One arginine stands out at this site, the only basic residue on a surface made mostly of tyrosines, prolines, glycines and small hydrophobic side chains. It lies in a helix of the target, a nuclear transport factor 2 family protein from unclassified Streptomyces, and the starting binder, a minibinder, met it with both an acidic side chain and its own backbone. Every structure and every effect on binding described here was computed, and none was measured.

Target sequence: MVALWEQHTANGFVVKDADLAAATMVEGASVMHLPTMSGGFGKNYLRGYYRGVFTPGIPRNTTAETVDRSVGSDSLIEEIIMRMPHDQEIPFLLPGPAATGRTVEVPLVVVVKFRDGLMASERLYRDQAAVLAQIGLITAEDLPMAEFTEAARFLRDEVMS

Starting binder sequence: MSKKSLYILFIYGGDDDDEVKVIIQAKDEERAKEYVKGINDDDDKLNYEIIPSSEVDISEYIR

In silico complex, binder last:
């Protein structure tokens, strides 16, 4: 499971090859980015989604930092901080806003289910409010939320170390 | 006056399949059509709709 998941993410984020990313999935697989309701159903449609939307939408110099990982018998949950330069449109994360030139730290949790040794589903939860605040679309002081820098310090100091 | 919201691109299955297969938000219709072209596989014409997000309840499109 872990090796397959790491291969899938490498194929999508590093290699940026939609065919290789889709090869890790079952035929009826699904992927959904929940805060923006972006994704697809079925391996062939997901291949197209990765080719046309996902891989072109990943900014250069994007990095990922694993916070923690929990592994079940047929599932994996991974907590991640993605660091994305907002130097282009990022359709699955920030549909609409033009590049702000800011670097965004994206806190996310991914829930992955496996079947027959392949990925069956992937659901991505994110602190979308933190993302919107970092690019200046909302102001954290006016809302019942914290600045992400506080959450990032907690995760790095108390969970990752 | 309300600001225009985003657009939602729905891509459906083939001729006999009305189920939504891809969902993407786009800044305007032109951008959504660019996504369709990038998603399109060889030999397939995609059935799709582009609807202002303010006019959409996504739960009615997914079962």
């Amino acid at each position: 499971m872990v090796a397959l998941w790491e291969q899938h993410t490498a194929n999508g984020f590093v290699v940026k090859d939609a065919d290789l990313a889709a090869a890790t999935m079952v035929e009826g697989a699904s992927v959904m980015h929940l805060p923006t309701m972006s994704g697809g159903f079925g391996k062939n449609y997901l291949r197209g989604y990765y080719r046309g939307v996902f891989t072109p939408g990943i900014p250069r110099n994007t990095t990922a930092e694993t916070v923690d990982r929990s592994v079940g018998s047929d599932s994996l949950i991974e907590e991640i901080i993605m660091r994305m330069p907002h130097d282009q449109e990022i359709p699955f994360l920030l549909p609409g806003p033009a590049a702000t030139g800011r670097t965004v730290e994206v806190p996310l949790v991914v829930v992955v289910k496996f079947r027959d040794g392949l990925m069956a589903s992937e659901r991505l939860y994110r602190d979308q409010a933190a993302v919107l605040a970092q690019i200046g679309l909302i102001t954290a002081e006016d809302l019942p939320m914290a600045e992400f820098t506080e959450a990032a310090r907690f995760l790095r100091d108390e969970v990752m170390s | 006056m309300s600001k225009k919201s985003l657009y939602i691109l729905f891509i459906y299955g083939g001729d006999d399949d009305d189920e939504v297969k891809v969902i993407i938000q786009a800044k305007d219709e032109e951008r959504a059509k660019e996504y369709v072209k990038g998603i399109n596989d060889d030999d397939d014409k995609l059935n799709y709709e582009i609807i202002p997000s303010s006019e959409v309840d996504i739960s009615e499109y997914i079962r």

The arginine is the target's Arg51. In the starting model, the binder's Asp41 formed a salt bridge with it, while Gly38 and Ile39 offered it backbone hydrogen bonds. Elsewhere, the binder's second strand ran beside a target strand, with Lys21 and Ile23 pairing backbone to backbone with the target's Phe41 and Gly39. Ile24, in the same strand, rested on the target's Val53. From the binder's first helix, Arg31 formed a salt bridge with the target's Glu89, Tyr35 covered Val53 and Pro91, and Ile39 lay against Gly48 and Val53. In each round below, one or more mutations were made in the best design so far, called the parent, and the variant replaced it only if it was predicted to be better.

### Round 1: Tyr12 to Asp, Gly13 to Asp, Ile24 to Ser

Three mutations were made together: Tyr12 to Asp in the first strand, Gly13 to Asp in the loop after it, and Ile24 to Ser in the second strand. The variant ranked far worse, and the starting design remained the parent. In the parent, Tyr12 and Gly13 only grazed the target's Tyr45, whereas Ile24 rested on Val53. The variant could not be placed reliably on the target, so it has no new contacts to compare. Serine is probably too small to replace isoleucine's hydrophobic contact, but the two added acids may have contributed, and nothing here separates them.

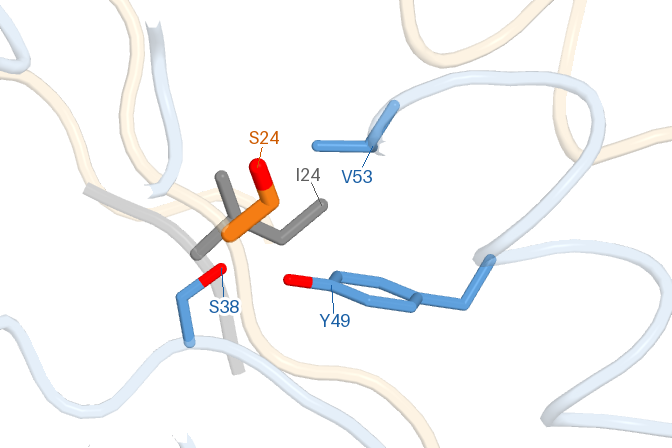
Close-up of Ile24 to Ser, with the old side chain in gray, the new one in orange, and the target's Ser38, Tyr49 and Val53 in blue. The close-ups each come from a single predicted structure, whose polar contacts are dashed; some don't hold up in repeat predictions, and the text doesn't count them.

### Round 2: Ile39 to Glu

Ile39, near the end of the binder's first helix, was changed to Glu. Predicted affinity fell sharply, and the parent was kept. The isoleucine had covered the target's Gly48 and Val53, while its backbone hydrogen-bonded to Arg51. With glutamate, the model no longer settled on a dependable arrangement. The likely reason is that a charged side chain is a poor substitute for a hydrophobic one against glycine and valine, even with an arginine in the neighbourhood.

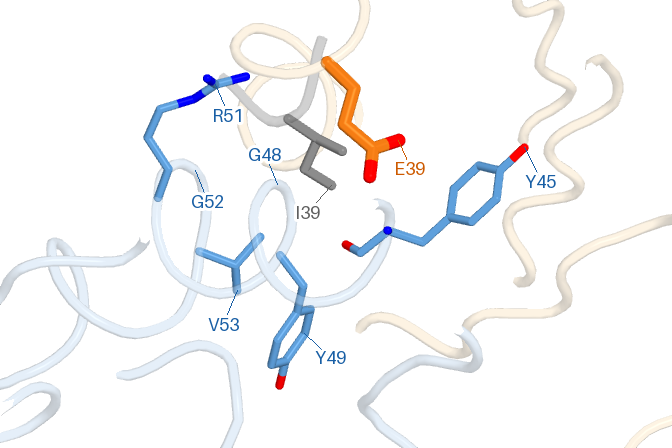
Close-up of Ile39 to Glu, the variant laid onto the earlier design's pose, with the target's Tyr45, Gly48, Tyr49, Arg51, Gly52 and Val53.

### Round 3: Ile24 to Tyr

This round changed Ile24, in the second strand, to Tyr. The variant was far inferior to the parent by the score and was dropped. Ile24 had rested on the target's Val53, and no trustworthy placement emerged once tyrosine took over. Tyrosine can also make hydrophobic contacts, so its bulk is the more likely problem: the space beside Val53 may not admit a large aromatic ring.

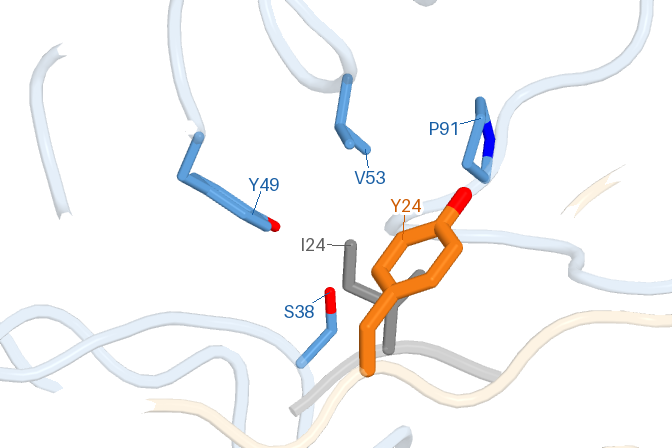
Close-up of Ile24 to Tyr, the variant laid onto the earlier design's pose, with the target's Ser38, Tyr49, Val53 and Pro91.

### Round 4: Gly13 to Tyr

Gly13, in the loop after the first strand, became Tyr. In silico, the variant underperformed the parent by a wide margin, so the starting design was still the one to beat. The glycine had done little more than brush the target's Tyr45, and the variant's binding arrangement could not be modelled with confidence. So slight a contact does not explain so large a loss.

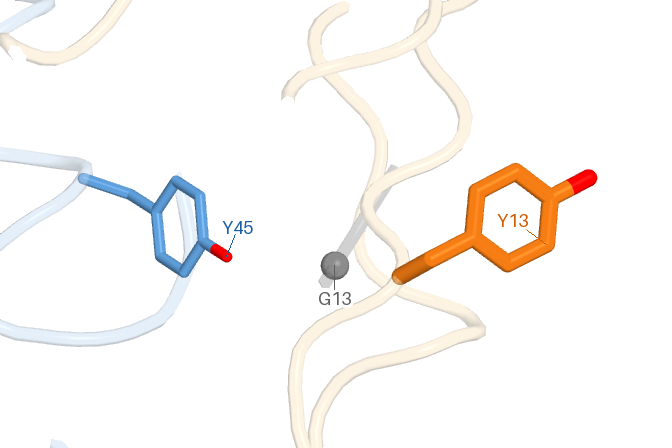
Close-up of Gly13 to Tyr, the variant laid onto the earlier design's pose, with the target's Tyr45.

### Round 5: Ile23 to Thr

Here Ile23, in the second strand, was replaced by Thr. Predicted binding was essentially unchanged, and the parent stayed in place. The backbone pairing with the target's Gly39 survived, and the threonine side chain added a hydrogen bond to the backbone of Met37. Elsewhere, the binder's Ile62 came to rest on Phe41. The new polar contact may have been offset by the loss of isoleucine's larger hydrophobic surface.

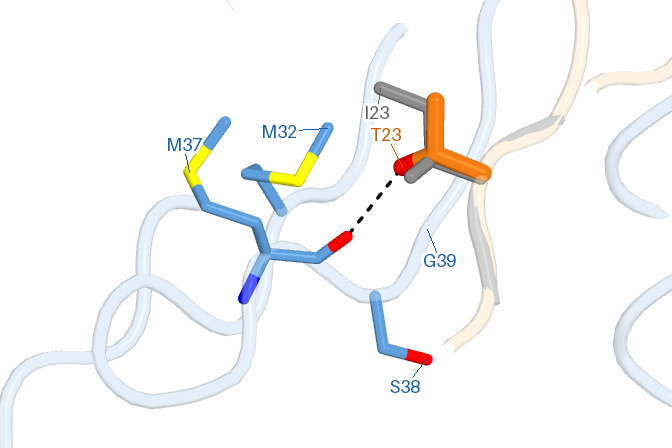
Close-up of Ile23 to Thr, with the target's Met32, Met37, Ser38 and Gly39.

### Round 6: Ile24 to Gln

Ile24 was mutated again, this time to Gln. The variant outperformed the parent in silico and became the new parent. Glutamine kept the contact with the target's Val53 and extended it to Pro91. Its side chain also hydrogen-bonded to Ser38 and to the backbone of Pro91, while the binder's neighbouring Val22 gained contact with Tyr49. A plausible reading is that glutamine suits this mixed surface because it is long enough to cover the hydrophobic part and polar enough to satisfy the rest.

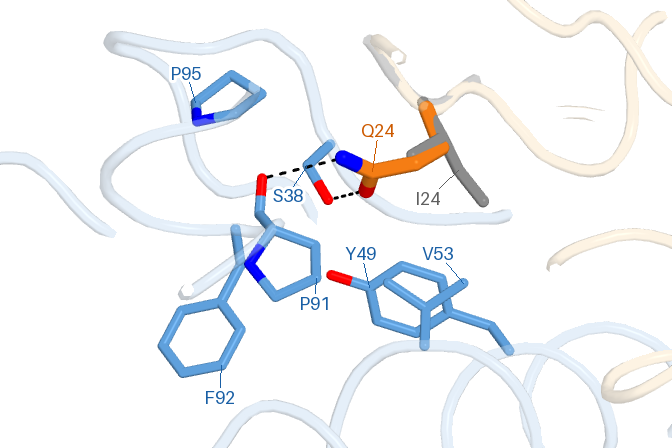
Close-up of Ile24 to Gln, with the target's Ser38, Tyr49, Val53, Pro91, Phe92 and Pro95.

### Round 7: Lys21 to Met, Tyr35 to Arg, Ile58 to Met

Lys21 to Met in the second strand, Tyr35 to Arg in the first helix and Ile58 to Met in a loop were tried together on the Gln24 parent. The combination ranked far worse and was not carried forward. In the parent, Lys21 paired with the backbone of the target's Phe41 and lay against Tyr45, Tyr35 covered Val53 and Pro91, and Ile58 touched Met37. No reliable arrangement was found for the triple variant. Exchanging an aromatic ring for a charged chain beside valine and proline may have hurt, but the round cannot single out that mutation.

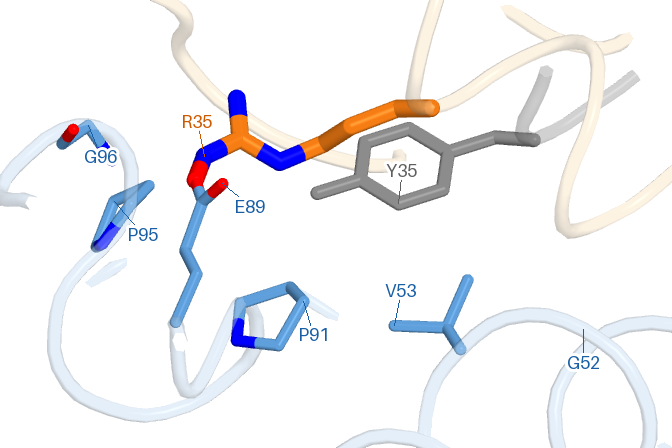
Close-up of Tyr35 to Arg, with the target's Gly52, Val53, Glu89, Pro91, Pro95 and Gly96.

### Round 8: Asn40 to Asp

In the loop after the first helix, Asn40 was changed to Asp. Its predicted affinity was about level with the parent's, and the Gln24 design was retained. The backbone of Asn40 had hydrogen-bonded to the target's Arg51, but Asp40 made only slight contact there. The added negative charge near an arginine may have compensated for the lost hydrogen bond, although no new salt bridge appeared.

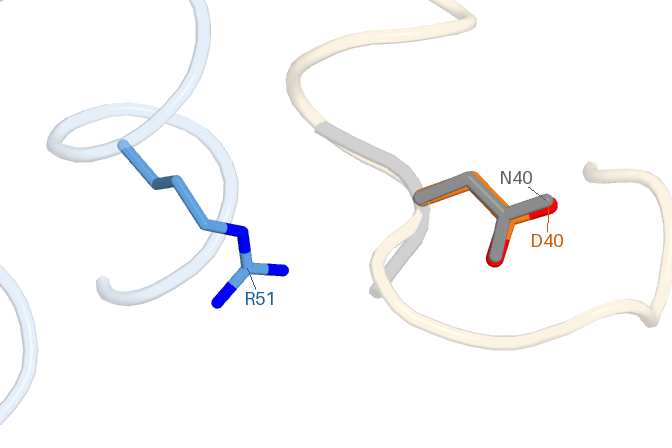
Close-up of Asn40 to Asp, with the target's Arg51.

### Round 9: Ile23 to Leu, Arg31 to Ile, Ile39 to His

This variant combined Ile23 to Leu in the second strand with Arg31 to Ile and Ile39 to His in the first helix. Predicted binding was far weaker, and the parent did not change. Before the mutations, Ile23 touched the target's Met37 and paired with Gly39, Arg31 held a salt bridge with Glu89, and Ile39 covered Gly48 and Val53. Afterwards, the complex could not be modelled dependably. Isoleucine cannot form Arg31's salt bridge, which may be part of the cost, but the three effects remain entangled.

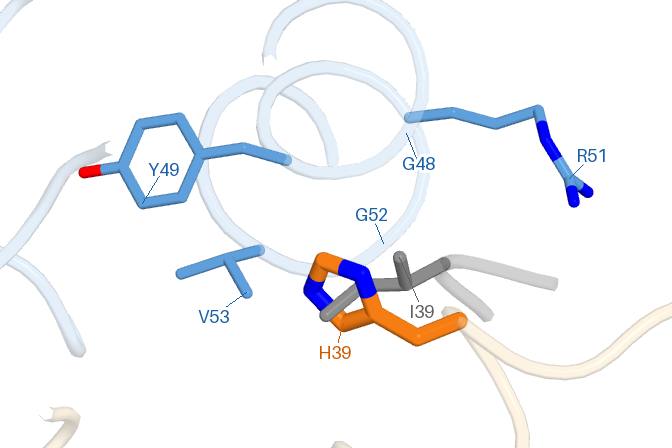
Close-up of Ile39 to His, the variant laid onto the earlier design's pose, with the target's Gly48, Tyr49, Arg51, Gly52 and Val53.

### Round 10: Gly13 to Tyr

The mutation of Gly13 to Tyr was repeated, now in the Gln24 parent. This time it ranked on a par with the parent, which was kept. Tyr13 lay against the target's Tyr45, where glycine had only skimmed it. The extra aromatic contact brought no predicted gain, and the contacts do not show why the same mutation had been so damaging in the starting design.

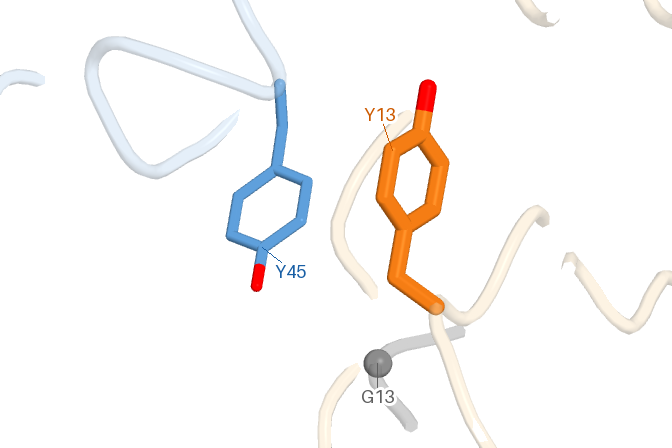
Close-up of Gly13 to Tyr, with the target's Tyr45.

### Round 11: Met1 to Leu, Val22 to Ile, Tyr35 to Phe

Three mutations were combined: Met1 to Leu at the start of the chain, Val22 to Ile in the second strand and Tyr35 to Phe in the first helix. The variant was superior by the score and became the parent. Leu1 gained contact with the target's Gly96 and Pro97, where Met1 had no lasting partner. Ile22 stayed against Tyr45 and Tyr49, and Phe35 still covered Val53 and Pro91. Slightly more hydrophobic surface may have helped overall, but the gain belongs to the set and cannot be credited to any one member.

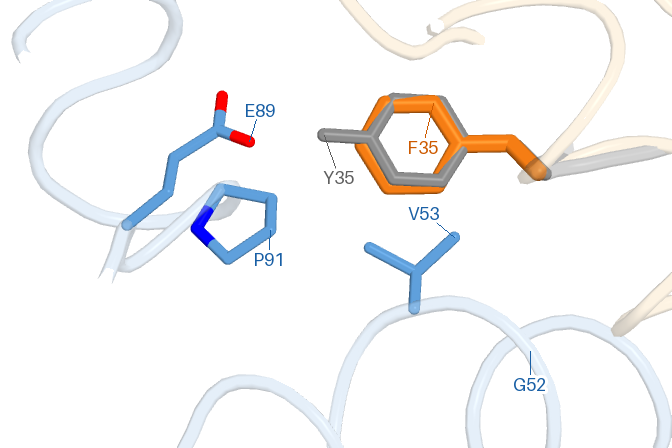
Close-up of Tyr35 to Phe, with the target's Gly52, Val53, Glu89 and Pro91.

### Round 12: Ile23 to Val, Asp43 to Gly, Ile51 to Glu

Ile23 to Val in the second strand was joined by Asp43 to Gly in a loop and Ile51 to Glu in the third strand. The computed ranking barely moved, so the round 11 design continued as the parent. Val23 kept its backbone pairing with the target's Gly39 but touched Met32 instead of Met37, and the binder's Ile62 settled on Phe41. Positions 43 and 51 had no lasting target contact before or after. The small change from isoleucine to valine seems to have been absorbed.

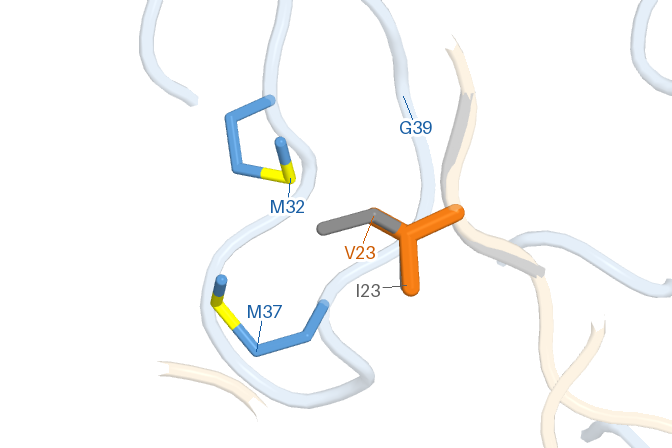
Close-up of Ile23 to Val, with the target's Met32, Met37 and Gly39.

### Round 13: Gly38 to Ala

Gly38, in the first helix, was changed to Ala. Predicted affinity neither rose nor fell appreciably, and the parent was retained. The glycine's backbone hydrogen bond to the target's Arg51 disappeared, while Ala38 made contact with Gly52. The small methyl group's new contact may roughly have balanced the lost hydrogen bond.

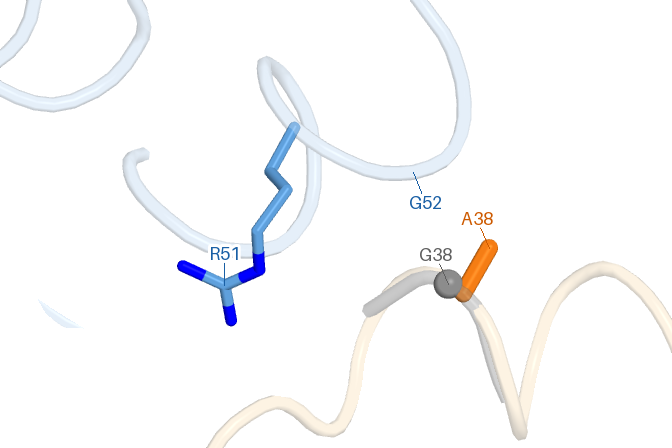
Close-up of Gly38 to Ala, with the target's Arg51 and Gly52.

### Round 14: Ile23 to Val

Ile23 to Val was then tested alone. The result was again close to the parent, which stayed as it was. As in round 12, valine preserved the pairing with the target's Gly39 and exchanged Met37 for Met32, and the binder's Ile62 moved onto Phe41. Both side chains are hydrophobic and similar in size, which probably explains the small effect.

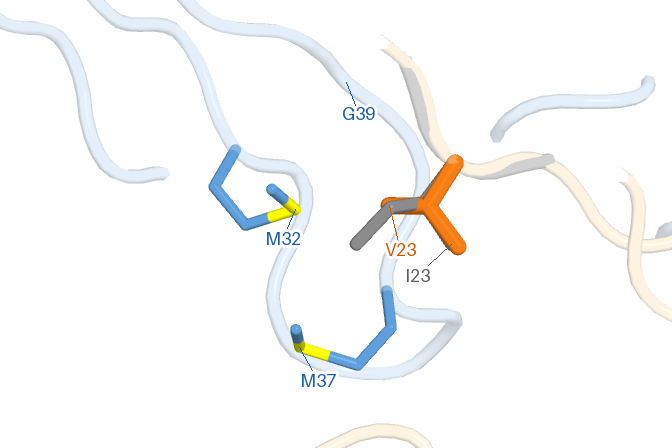
Close-up of Ile23 to Val, with the target's Met32, Met37 and Gly39.

### Round 15: Tyr12 to Leu

In the first strand, Tyr12 became Leu. By the score, the variant was neither clearly superior nor clearly inferior, and the parent was kept. Residue 12 made only marginal contact with the target's Tyr45 in both designs. Nearby, the binder's Ile11 gained contact with Tyr45, while Leu1 lost its contact with Pro97. With so little at stake at position 12, a small effect is unsurprising.

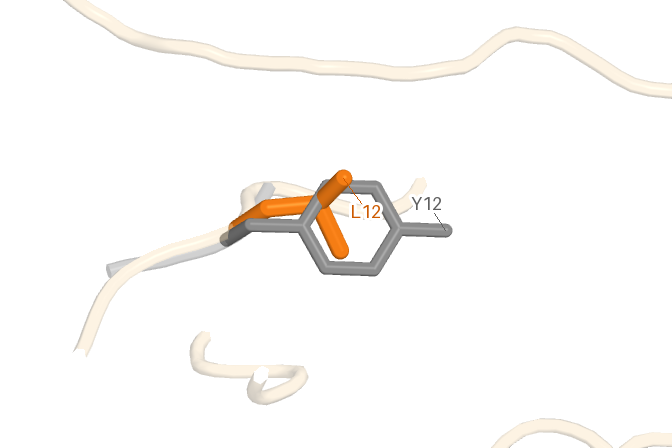
Close-up of Tyr12 to Leu, where no target residue is close enough to be drawn.

### Round 16: Ile62 to Leu

Ile62, near the end of the chain, was replaced by Leu. The variant and its parent were nearly indistinguishable in silico, and the parent remained. Ile62 had lightly touched the target's Met37 and Phe41, whereas Leu62 made a firmer contact with Phe41. The two side chains are equally hydrophobic in character, so the exchange probably offered little new.

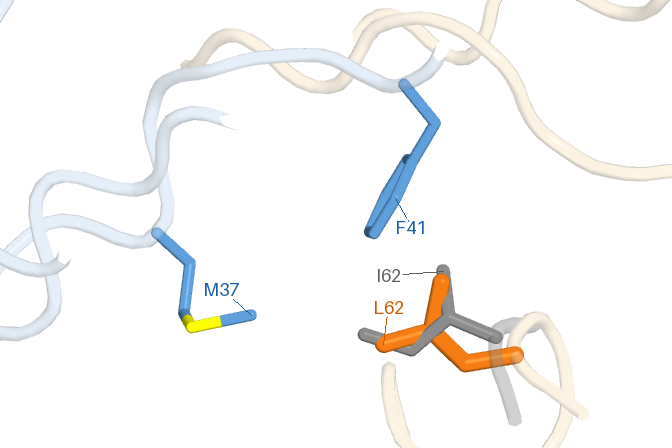
Close-up of Ile62 to Leu, with the target's Met37 and Phe41.

### Round 17: Val20 to Met, Lys21 to Glu, Lys37 to Leu

Val20 to Met, at the edge of the second strand, was combined with Lys21 to Glu within it and Lys37 to Leu in the first helix. Predicted binding was weaker, and the variant was set aside. Yet Glu21 kept both the backbone pairing with the target's Phe41 and the contact with Tyr45. Met20 still only brushed Phe41, and Leu37, like the lysine before it, had no lasting partner. Ile11 and Ile23 even gained contacts, with Tyr45 and Met32. The contacts therefore do not account for the decline, nor do they identify a culprit.

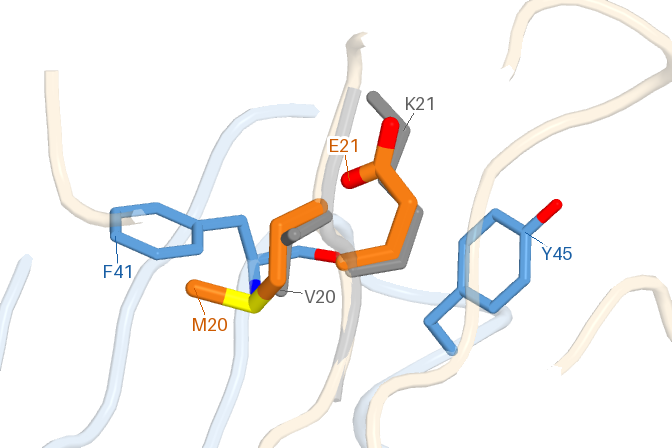
Close-up of Lys21 to Glu and Val20 to Met, with the target's Phe41 and Tyr45.

### Round 18: Gly13 to Asp

Gly13 was changed to Asp, now without the other mutations of round 1. It performed about as well as the parent in the predictions, and the parent held its place. Asp13 hydrogen-bonded to the target's Tyr45, and the binder's Lys21 gained contact with Phe41. Against that, Asp41 lost some of its contact with Arg51. These modest gains and losses may have cancelled.

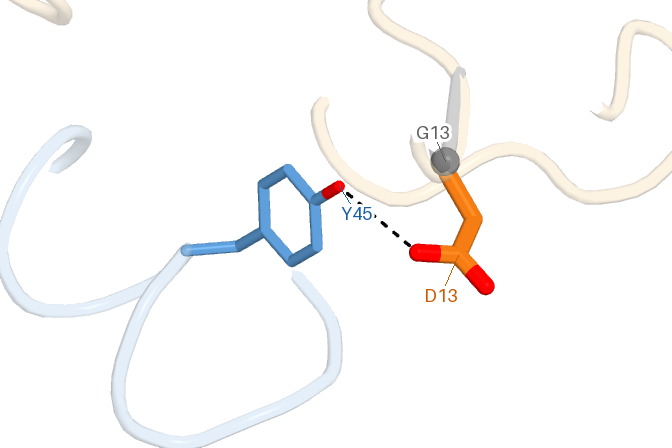
Close-up of Gly13 to Asp, with the target's Tyr45.

### Round 19: Tyr61 to Arg

Tyr61, in the loop near the end of the chain, was mutated to Arg. The predicted ranking was about the same, and the parent was not replaced. Neither tyrosine nor arginine made a lasting contact with the target. Even a change in charge and aromaticity probably matters little to binding at a position facing no partner.

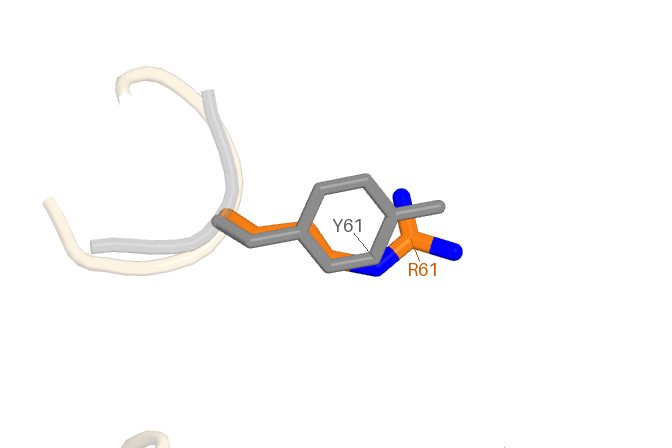
Close-up of Tyr61 to Arg, where no target residue is close enough to be drawn.

### The resulting design

The best design overall was the one from round 11. It differed from the starting binder by Met1 to Leu, Val22 to Ile, Ile24 to Gln and Tyr35 to Phe, and it ranked far better in the predictions.

Final binder sequence: LSKKSLYILFIYGGDDDDEVKIIQQAKDEERAKEFVKGINDDDDKLNYEIIPSSEVDISEYIR

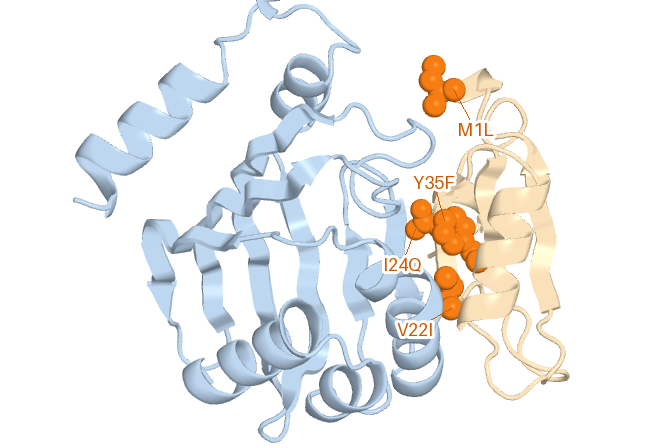
The whole final complex, with the target in pale blue, the binder in pale orange, and the side chains that differ from the start shown as orange spheres.

### What this target wants from a binder

The predictions favor a binder strand that pairs with the target's Phe41 and Gly39 through its backbone at positions 21 and 23. At position 23, isoleucine, valine and threonine all served about equally well. Between them, residue 22 should be hydrophobic, to lie against Tyr45 and Tyr49.

Position 24 is the most instructive. A side chain that is both long and polar, such as glutamine, can cover Val53 and Pro91 while hydrogen-bonding to Ser38. Tyrosine there is best avoided, and serine is doubtful, having failed only in company.

On the helix, position 39 calls for a hydrophobic side chain against Gly48 and Val53. Glutamate alone was very damaging there, while histidine was tried only within a failed combination. Position 35 suits an aromatic ring over Val53 and Pro91. Phenylalanine was part of a successful set and arginine part of a failed one, so neither verdict is isolated.

Charge is best kept for charged partners: an arginine at position 31 for Glu89, and an aspartate at position 41 for Arg51. The first was replaced only in a failed combination, and the second was never tested. The backbone hydrogen bonds from positions 38 and 40 to Arg51 seem dispensable one at a time. Positions 12, 61 and 62 tolerated the single changes tried, as did position 13 in the improved designs, though tyrosine at 13 was costly in the original one.